Side-chain replacements in a nanobody directed at FliJ

The site on the flagellar protein FliJ from Pontibacillus posed a problem of polarity: its helices mix many glutamates and other polar side chains with few hydrophobic ones, so a binder must bury surface without stranding charges. All structures and binding effects described here were computed, and none was measured.

Target: MADIATFHKLLQLKETDKNVAHKIYQESIEEFEQVATTMYELLKKKEQAEEYYQHQLQQSTQVTELHMTHNYIEQLNKQITQMQSSVQEARNHMENKQEELTFAHVEMKKYEKIIDRKEHNLYSLQMENEKKQMDEISMQQFISQGNR

Starting nanobody: QVQLQESGGGLVQAGGSLRLSCAASGNDIRGYVMGWYRQAPGKERELVASISYRGRTNYADSVKGRFTISRDNAKNTVYLQMNSLKPEDTAVYYCAAGLPVIVGGTLVMAPGNNYWGQGTQVTVSS

Numbering is sequential along each chain and follows no antibody scheme. Replacements were always in the nanobody, and each design was built on and compared with the incumbent, the best so far.

Design 1. Leu99→Tyr altered CDR3 of the starting nanobody, which had no reliable binding pose. Predicted affinity decreased, and the replacement was dropped. The pose remained uncertain, leaving no structural explanation.

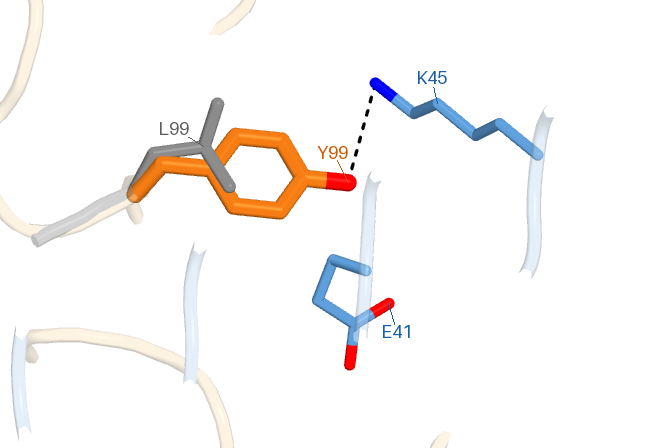
Leu99→Tyr near target Glu41 and Lys45, with the old binder laid onto the new pose (old side chain gray, new orange, target residues blue). Dashes in these pictures mark polar contacts in a single prediction; the description keeps to bonds found in a majority of the models.

Design 2. Ser52→Ala removed a CDR2 hydroxyl with no assignable contacts. It was predicted to be beneficial and gave the new incumbent. A credible pose emerged, with Ala52 grazing target Gln34, possibly because a methyl is easier to bury than a hydroxyl.

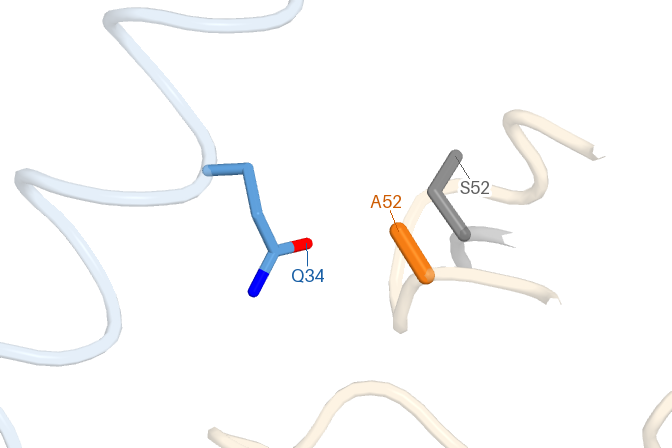
Ser52→Ala beside target Gln34.

Design 3. Gly31→Ile in CDR1 accompanied Val103→Thr in CDR3. Gly31 had made a backbone hydrogen bond to target Thr38; Val103 had no stable contact. The design ranked better, and both were kept. Ile31 preserved the bond and packed against target Thr38, Glu41 and Leu42, while nanobody Arg56 gained a salt bridge to Glu27. Added burial plausibly helped, although neither replacement was tested alone.

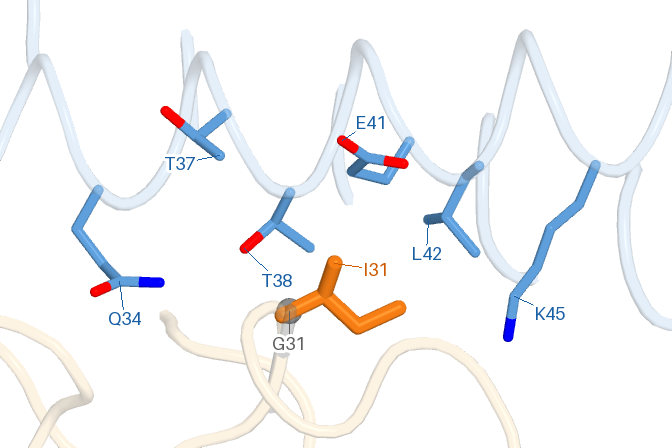
Gly31→Ile with target Thr38, Glu41 and Leu42.

Design 4. Arg54→Gln and Ile102→Val changed, respectively, a CDR2 salt bridge partner of target Glu33 and a CDR3 residue resting on Glu31 and Ala90. Predicted affinity fell sharply, and both were discarded. No dependable pose remained; the lost charge, the smaller side chain or both could have been responsible.

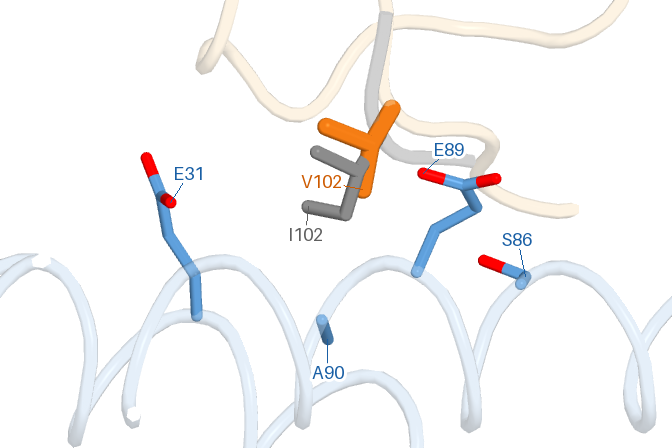
Ile102→Val laid onto the earlier pose, with target Glu31 and Ala90.

Design 5. Tyr53→Phe, Arg54→Gln, Gly105→Asp and Ala110→Lys were combined. Tyr53's backbone had bonded to target Gln34, Arg54 had paired with Glu33, Gly105 had brushed Glu31 and His93, and Ala110 had brushed Gln82. This was a much poorer predicted binder and was rejected. Its pose was unresolved, and although Arg54→Gln had recurred, no single cause could be assigned.

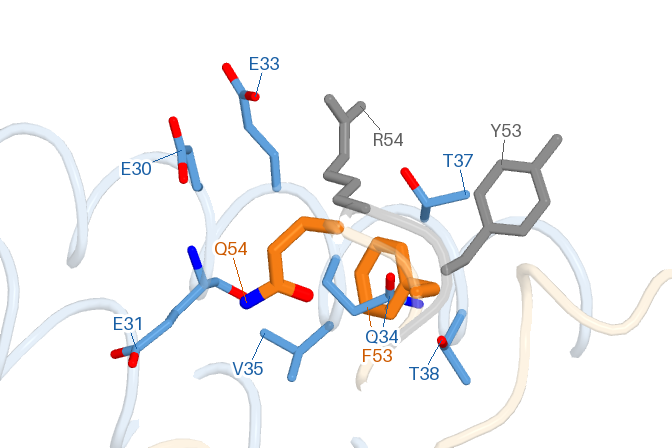
Arg54→Gln and Tyr53→Phe laid onto the earlier pose, with target Glu33 and Gln34.

Design 6. Arg30→Lys in CDR1 came with Pro100→Gln in CDR3. Arg30 had formed a salt bridge with target Glu41; Pro100 had packed against Gln34, Val35, Thr38 and Met83, its backbone bonding to Ser86. The pair was predicted to be strongly deleterious and was not retained. The pose became uncertain, perhaps because flexible, polar glutamine suited this partly hydrophobic patch less than a rigid ring.

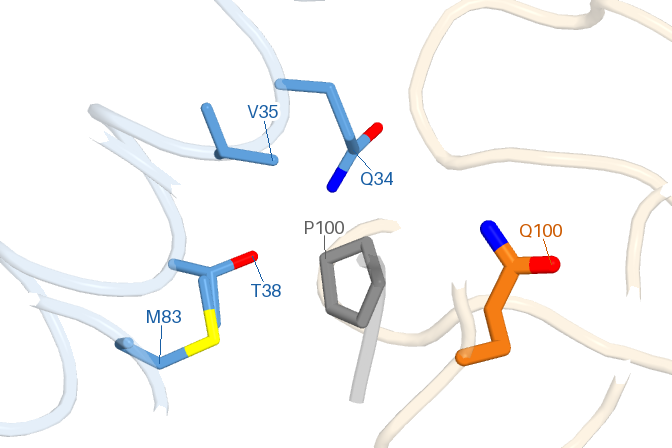
Pro100→Gln laid onto the earlier pose, with target Gln34, Val35, Thr38 and Met83.

Design 7. Ile31→Thr and Ile102→Phe replaced the isoleucines lying against target Thr38, Glu41 and Leu42, and against Glu31 and Ala90, respectively. Predicted affinity increased, making this the incumbent. Phe102 covered target Glu31, Glu89, Ala90 and His93 and made a backbone hydrogen bond to Ser86. Thr31 touched only lightly and nanobody Arg56 lost Glu27, so the broad aromatic ring was the likelier source of the gain.

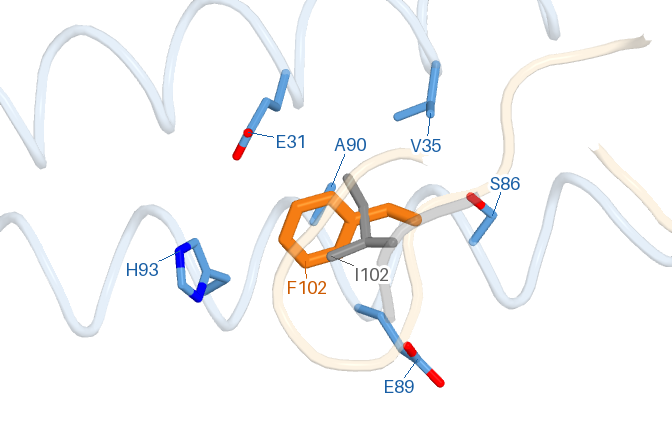
Ile102→Phe with target Glu31, Ser86, Glu89, Ala90 and His93.

Design 8. Val33→Ile enlarged a CDR1 residue without persistent target contacts. It was predicted to be neutral, and the incumbent stood. Ile33 likewise made no lasting contact.

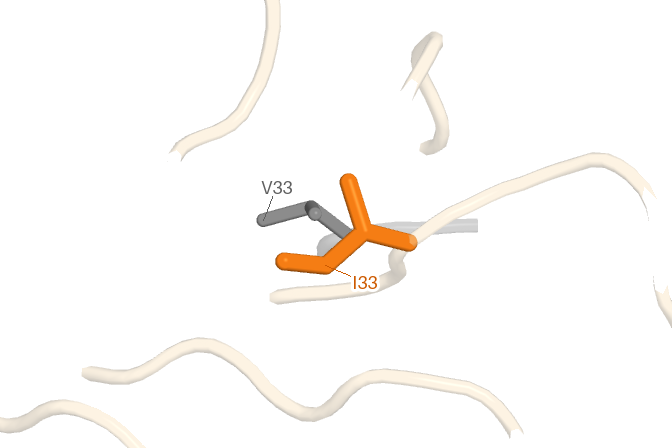
Val33→Ile, with no target residue close enough to draw.

Design 9. Thr31→Lys, Arg56→Glu, Phe102→Trp and Gly104→Arg were made together. Thr31 had skimmed target Thr37, Thr38 and Glu41, Arg56 had paired with Glu31, Phe102 had occupied the patch around Ala90, and Gly104 had skimmed Glu89. The design ranked far worse and was set aside. It had no reliable pose; repulsion between nanobody Glu56 and target Glu31 was one plausible contributor.

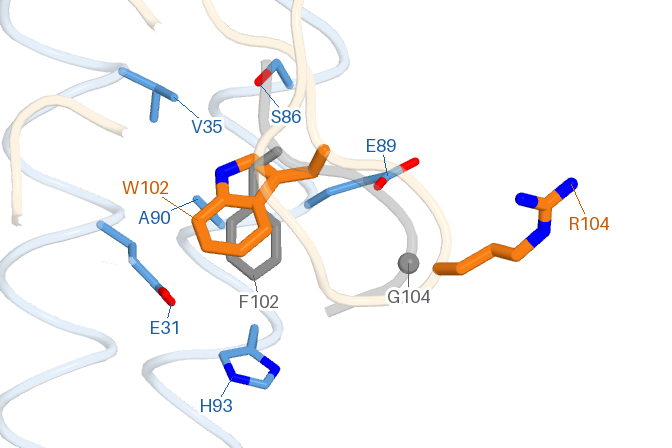
Phe102→Trp and Gly104→Arg laid onto the earlier pose, with target Glu31, Glu89 and His93.

Design 10. Arg30→Lys was tested alone, in an incumbent whose Arg30 had no stable target contact. Predicted affinity was essentially unchanged, and arginine stayed. Lys30 was equally unengaged. This pointed toward Pro100→Gln in design 6, though not conclusively, since Arg30 had then held a salt bridge.

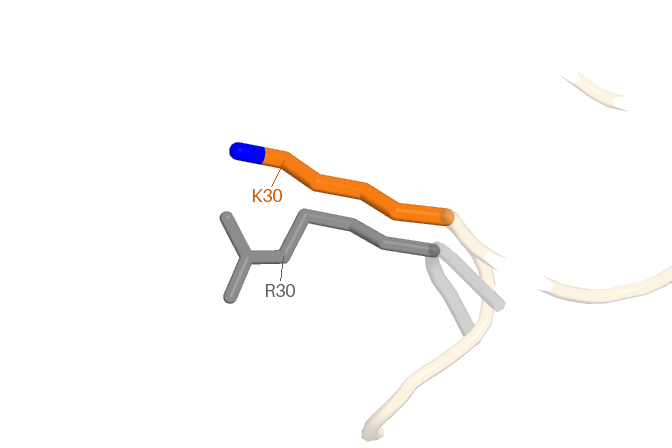
Arg30→Lys, with no target residue within drawing range.

Design 11. Leu99→Arg and Gly105→Tyr changed CDR3 residues that had packed against target Gln79 and grazed His93, respectively. A much poorer predicted binder resulted, and neither was kept. No pose could be trusted; a buried charge at 99 or crowding at 105 might explain this.

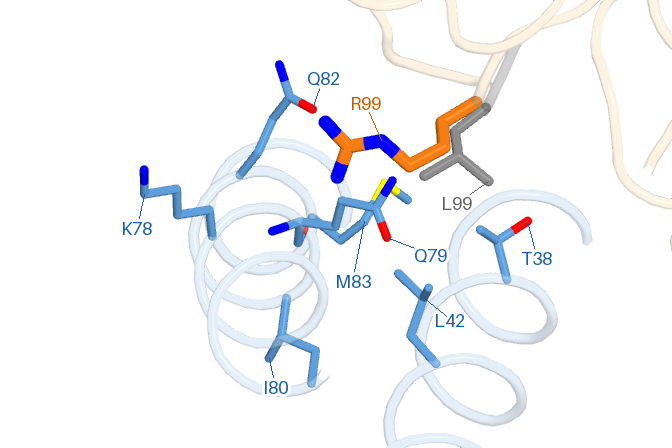
Leu99→Arg laid onto the earlier pose, with target Leu42, Gln79 and Met83.

Design 12. Arg54→His, Pro100→Trp, Phe102→Arg and Thr103→Asn were combined. Arg54 had contacted target Glu30, Glu33 and Gln34, Pro100 had rested on Thr38, Phe102 had covered the Ala90 patch, and Thr103 had brushed Glu89. Predicted affinity decreased steeply, and the incumbent remained. The pose was lost, possibly through exchanging both CDR3 rings for very different shapes.

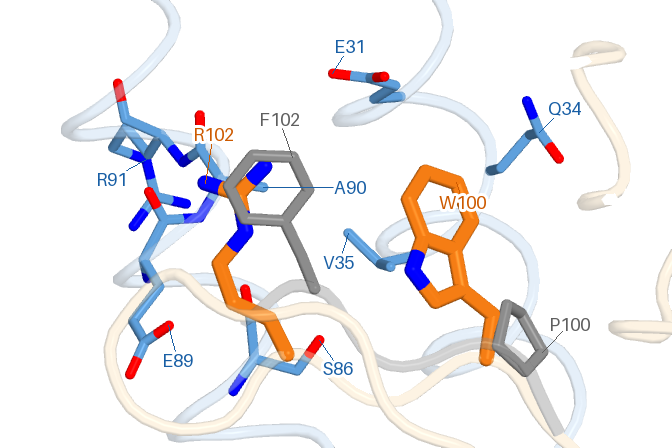
Phe102→Arg and Pro100→Trp laid onto the earlier pose, with target Val35, Ser86 and Ala90.

Design 13. Gly105→Glu added an acidic side chain where the loop had lightly touched target His93. This was predicted to be severely deleterious and was rejected. The pose was again unreliable. As aspartate and tyrosine here had also accompanied large losses, the loop may have needed glycine's small size or backbone freedom.

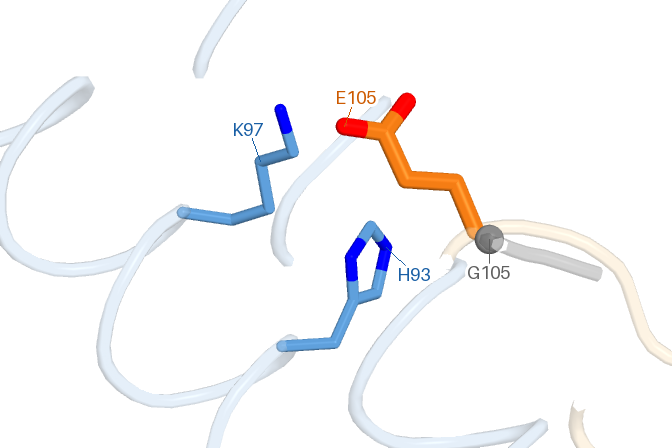
Gly105→Glu near target His93 and Lys97.

Design 14. Thr31→Ile was joined by Asn58→Tyr, Val108→Leu and Ala110→Ser. Thr31 had skimmed target Thr37, Thr38 and Glu41, Ala110 had grazed Gln82, and the others had no steady contact. The design was a better predicted binder, and all were carried forward. Ile31 regained its backbone bond to target Thr38 and packed against Thr38 and Glu41, while nanobody Asp28, Ala52 and Arg54 gained packing on Lys45, Gln34 and Glu33, respectively. The other new residues made no lasting contact, suggesting, without isolating, a benefit from Ile31.

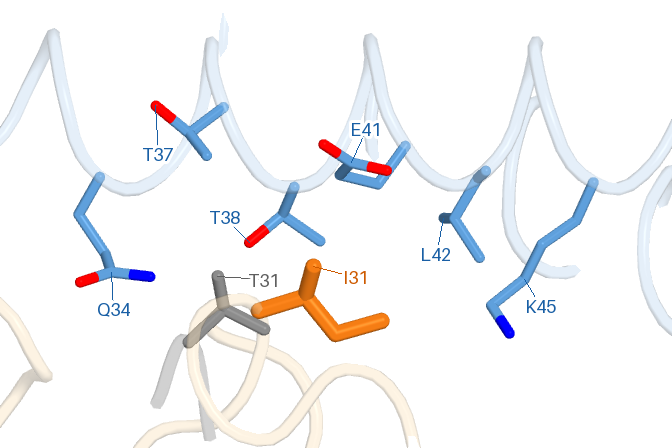
Thr31→Ile with target Thr37, Thr38 and Glu41.

Design 15. Arg54→His alone replaced a residue that had packed and formed a salt bridge with target Glu33, its backbone bonding to Gln34. The design ranked about level and was not adopted. His54 lay against target Glu33 and Thr37 and hydrogen-bonded to Gln34, apparently compensating for the salt bridge.

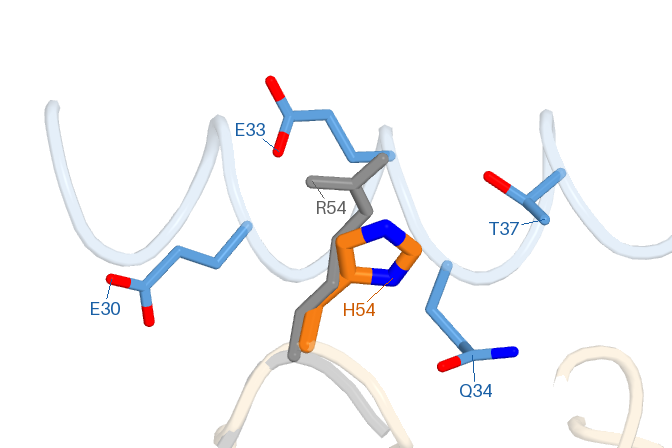
Arg54→His with target Glu33, Gln34 and Thr37.

Design 16. Pro100→Met and Leu107→His altered CDR3 residues packed against target Gln34, Val35, Thr38 and Met83, and against Glu31 and Gln34, respectively. Predicted affinity dropped greatly, so both were discarded. No credible pose survived. Even hydrophobic methionine may not have replaced proline's rigidity, although His107 could also have contributed.

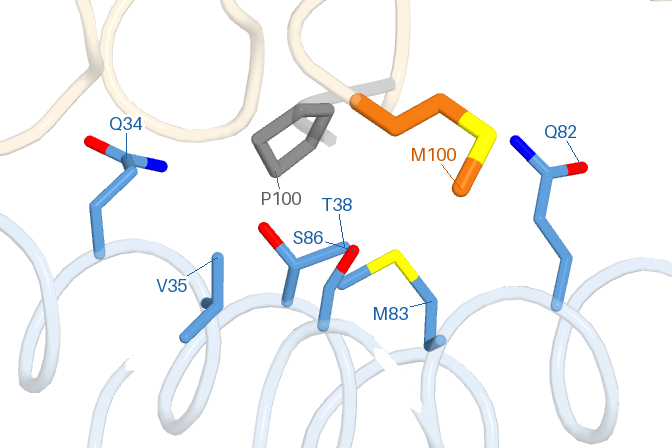
Pro100→Met laid onto the earlier pose, with target Val35, Thr38 and Met83.

Design 17. Arg54→Ala and Ser110→Leu changed the residue engaging target Glu33 and Gln34 and one without steady contacts. The combination ranked far worse and was dropped. Ala54 merely grazed Gln34, and Leu110 packed on Gln82. Nanobody Arg30 lost its backbone bond to Gln34, and Pro100 lost Val35 and Met83. Alanine probably left unfilled the space that arginine or histidine covered, though Leu110 might have displaced CDR3.

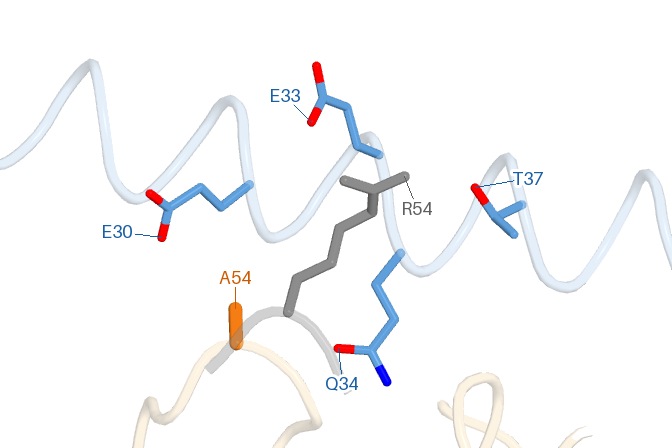
Arg54→Ala with target Glu33, Gln34 and Thr37.

Design 18. Phe102→Trp enlarged the ring lying against target Glu31, Ser86, Glu89, Ala90 and His93. Predicted affinity decreased, and phenylalanine was retained. Trp102 kept the same partners and nanobody Leu107 gained packing on Val35, so the contacts did not explain the decline.

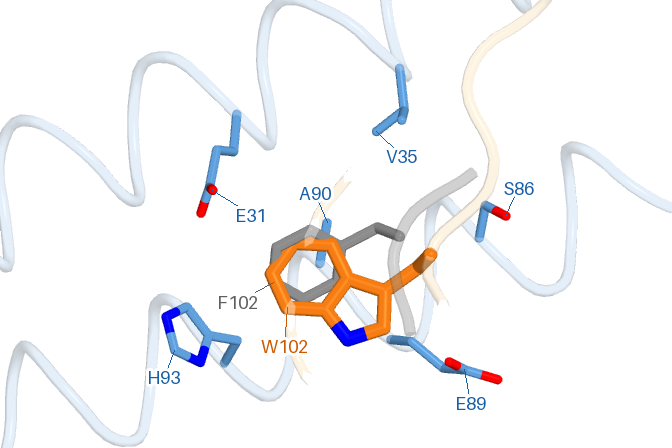
Phe102→Trp with target Glu31, Ser86, Glu89, Ala90 and His93.

Design 14 was the best overall, a far better predicted binder than the start, with a confidently modelled interface. It carried Gly31→Ile, Ser52→Ala, Asn58→Tyr, Ile102→Phe, Val103→Thr, Val108→Leu and Ala110→Ser.

Final nanobody: QVQLQESGGGLVQAGGSLRLSCAASGNDIRIYVMGWYRQAPGKERELVASIAYRGRTYYADSVKGRFTISRDNAKNTVYLQMNSLKPEDTAVYYCAAGLPVFTGGTLLMSPGNNYWGQGTQVTVSS

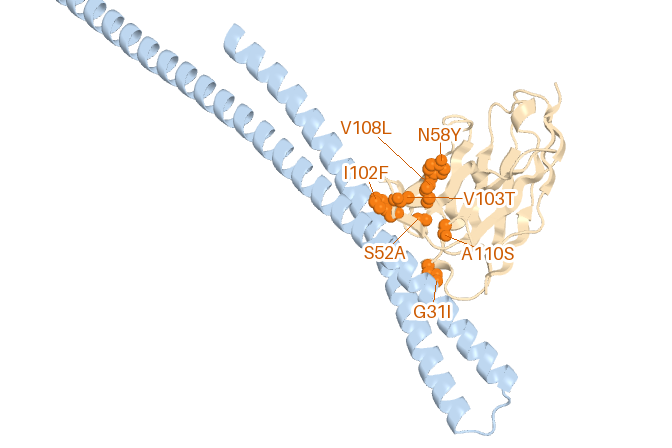
The final complex, with the target pale blue, the nanobody pale orange and side chains differing from the start as orange spheres.

The predictions favored hydrophobic packing bordered by complementary charges. In CDR3, this meant rigid Pro100 on target Val35, Thr38 and Met83, Phe102 over the Ala90 patch, and leucines at 99 and 107 against Gln79 and Gln34, respectively. Nanobody Ile31 covered target Thr38 and Glu41, and small Ala52 sat against Gln34, which also bonded to the backbones of nanobody Arg30, Tyr53 and Arg54. Salt bridges joined nanobody Arg30 to target Glu41, Arg54 to Glu33, Arg56 to Glu27 and Glu31, and Asp28 to Lys45, although lysine had served at 30 and histidine at 54.

Single replacements argued against tryptophan at 102, glutamate in place of Gly105 and, in the starting nanobody, tyrosine at 99. With less certainty, combined replacements argued against removing Pro100, placing alanine or glutamine at 54, or presenting an acid at 56 to the target's glutamates.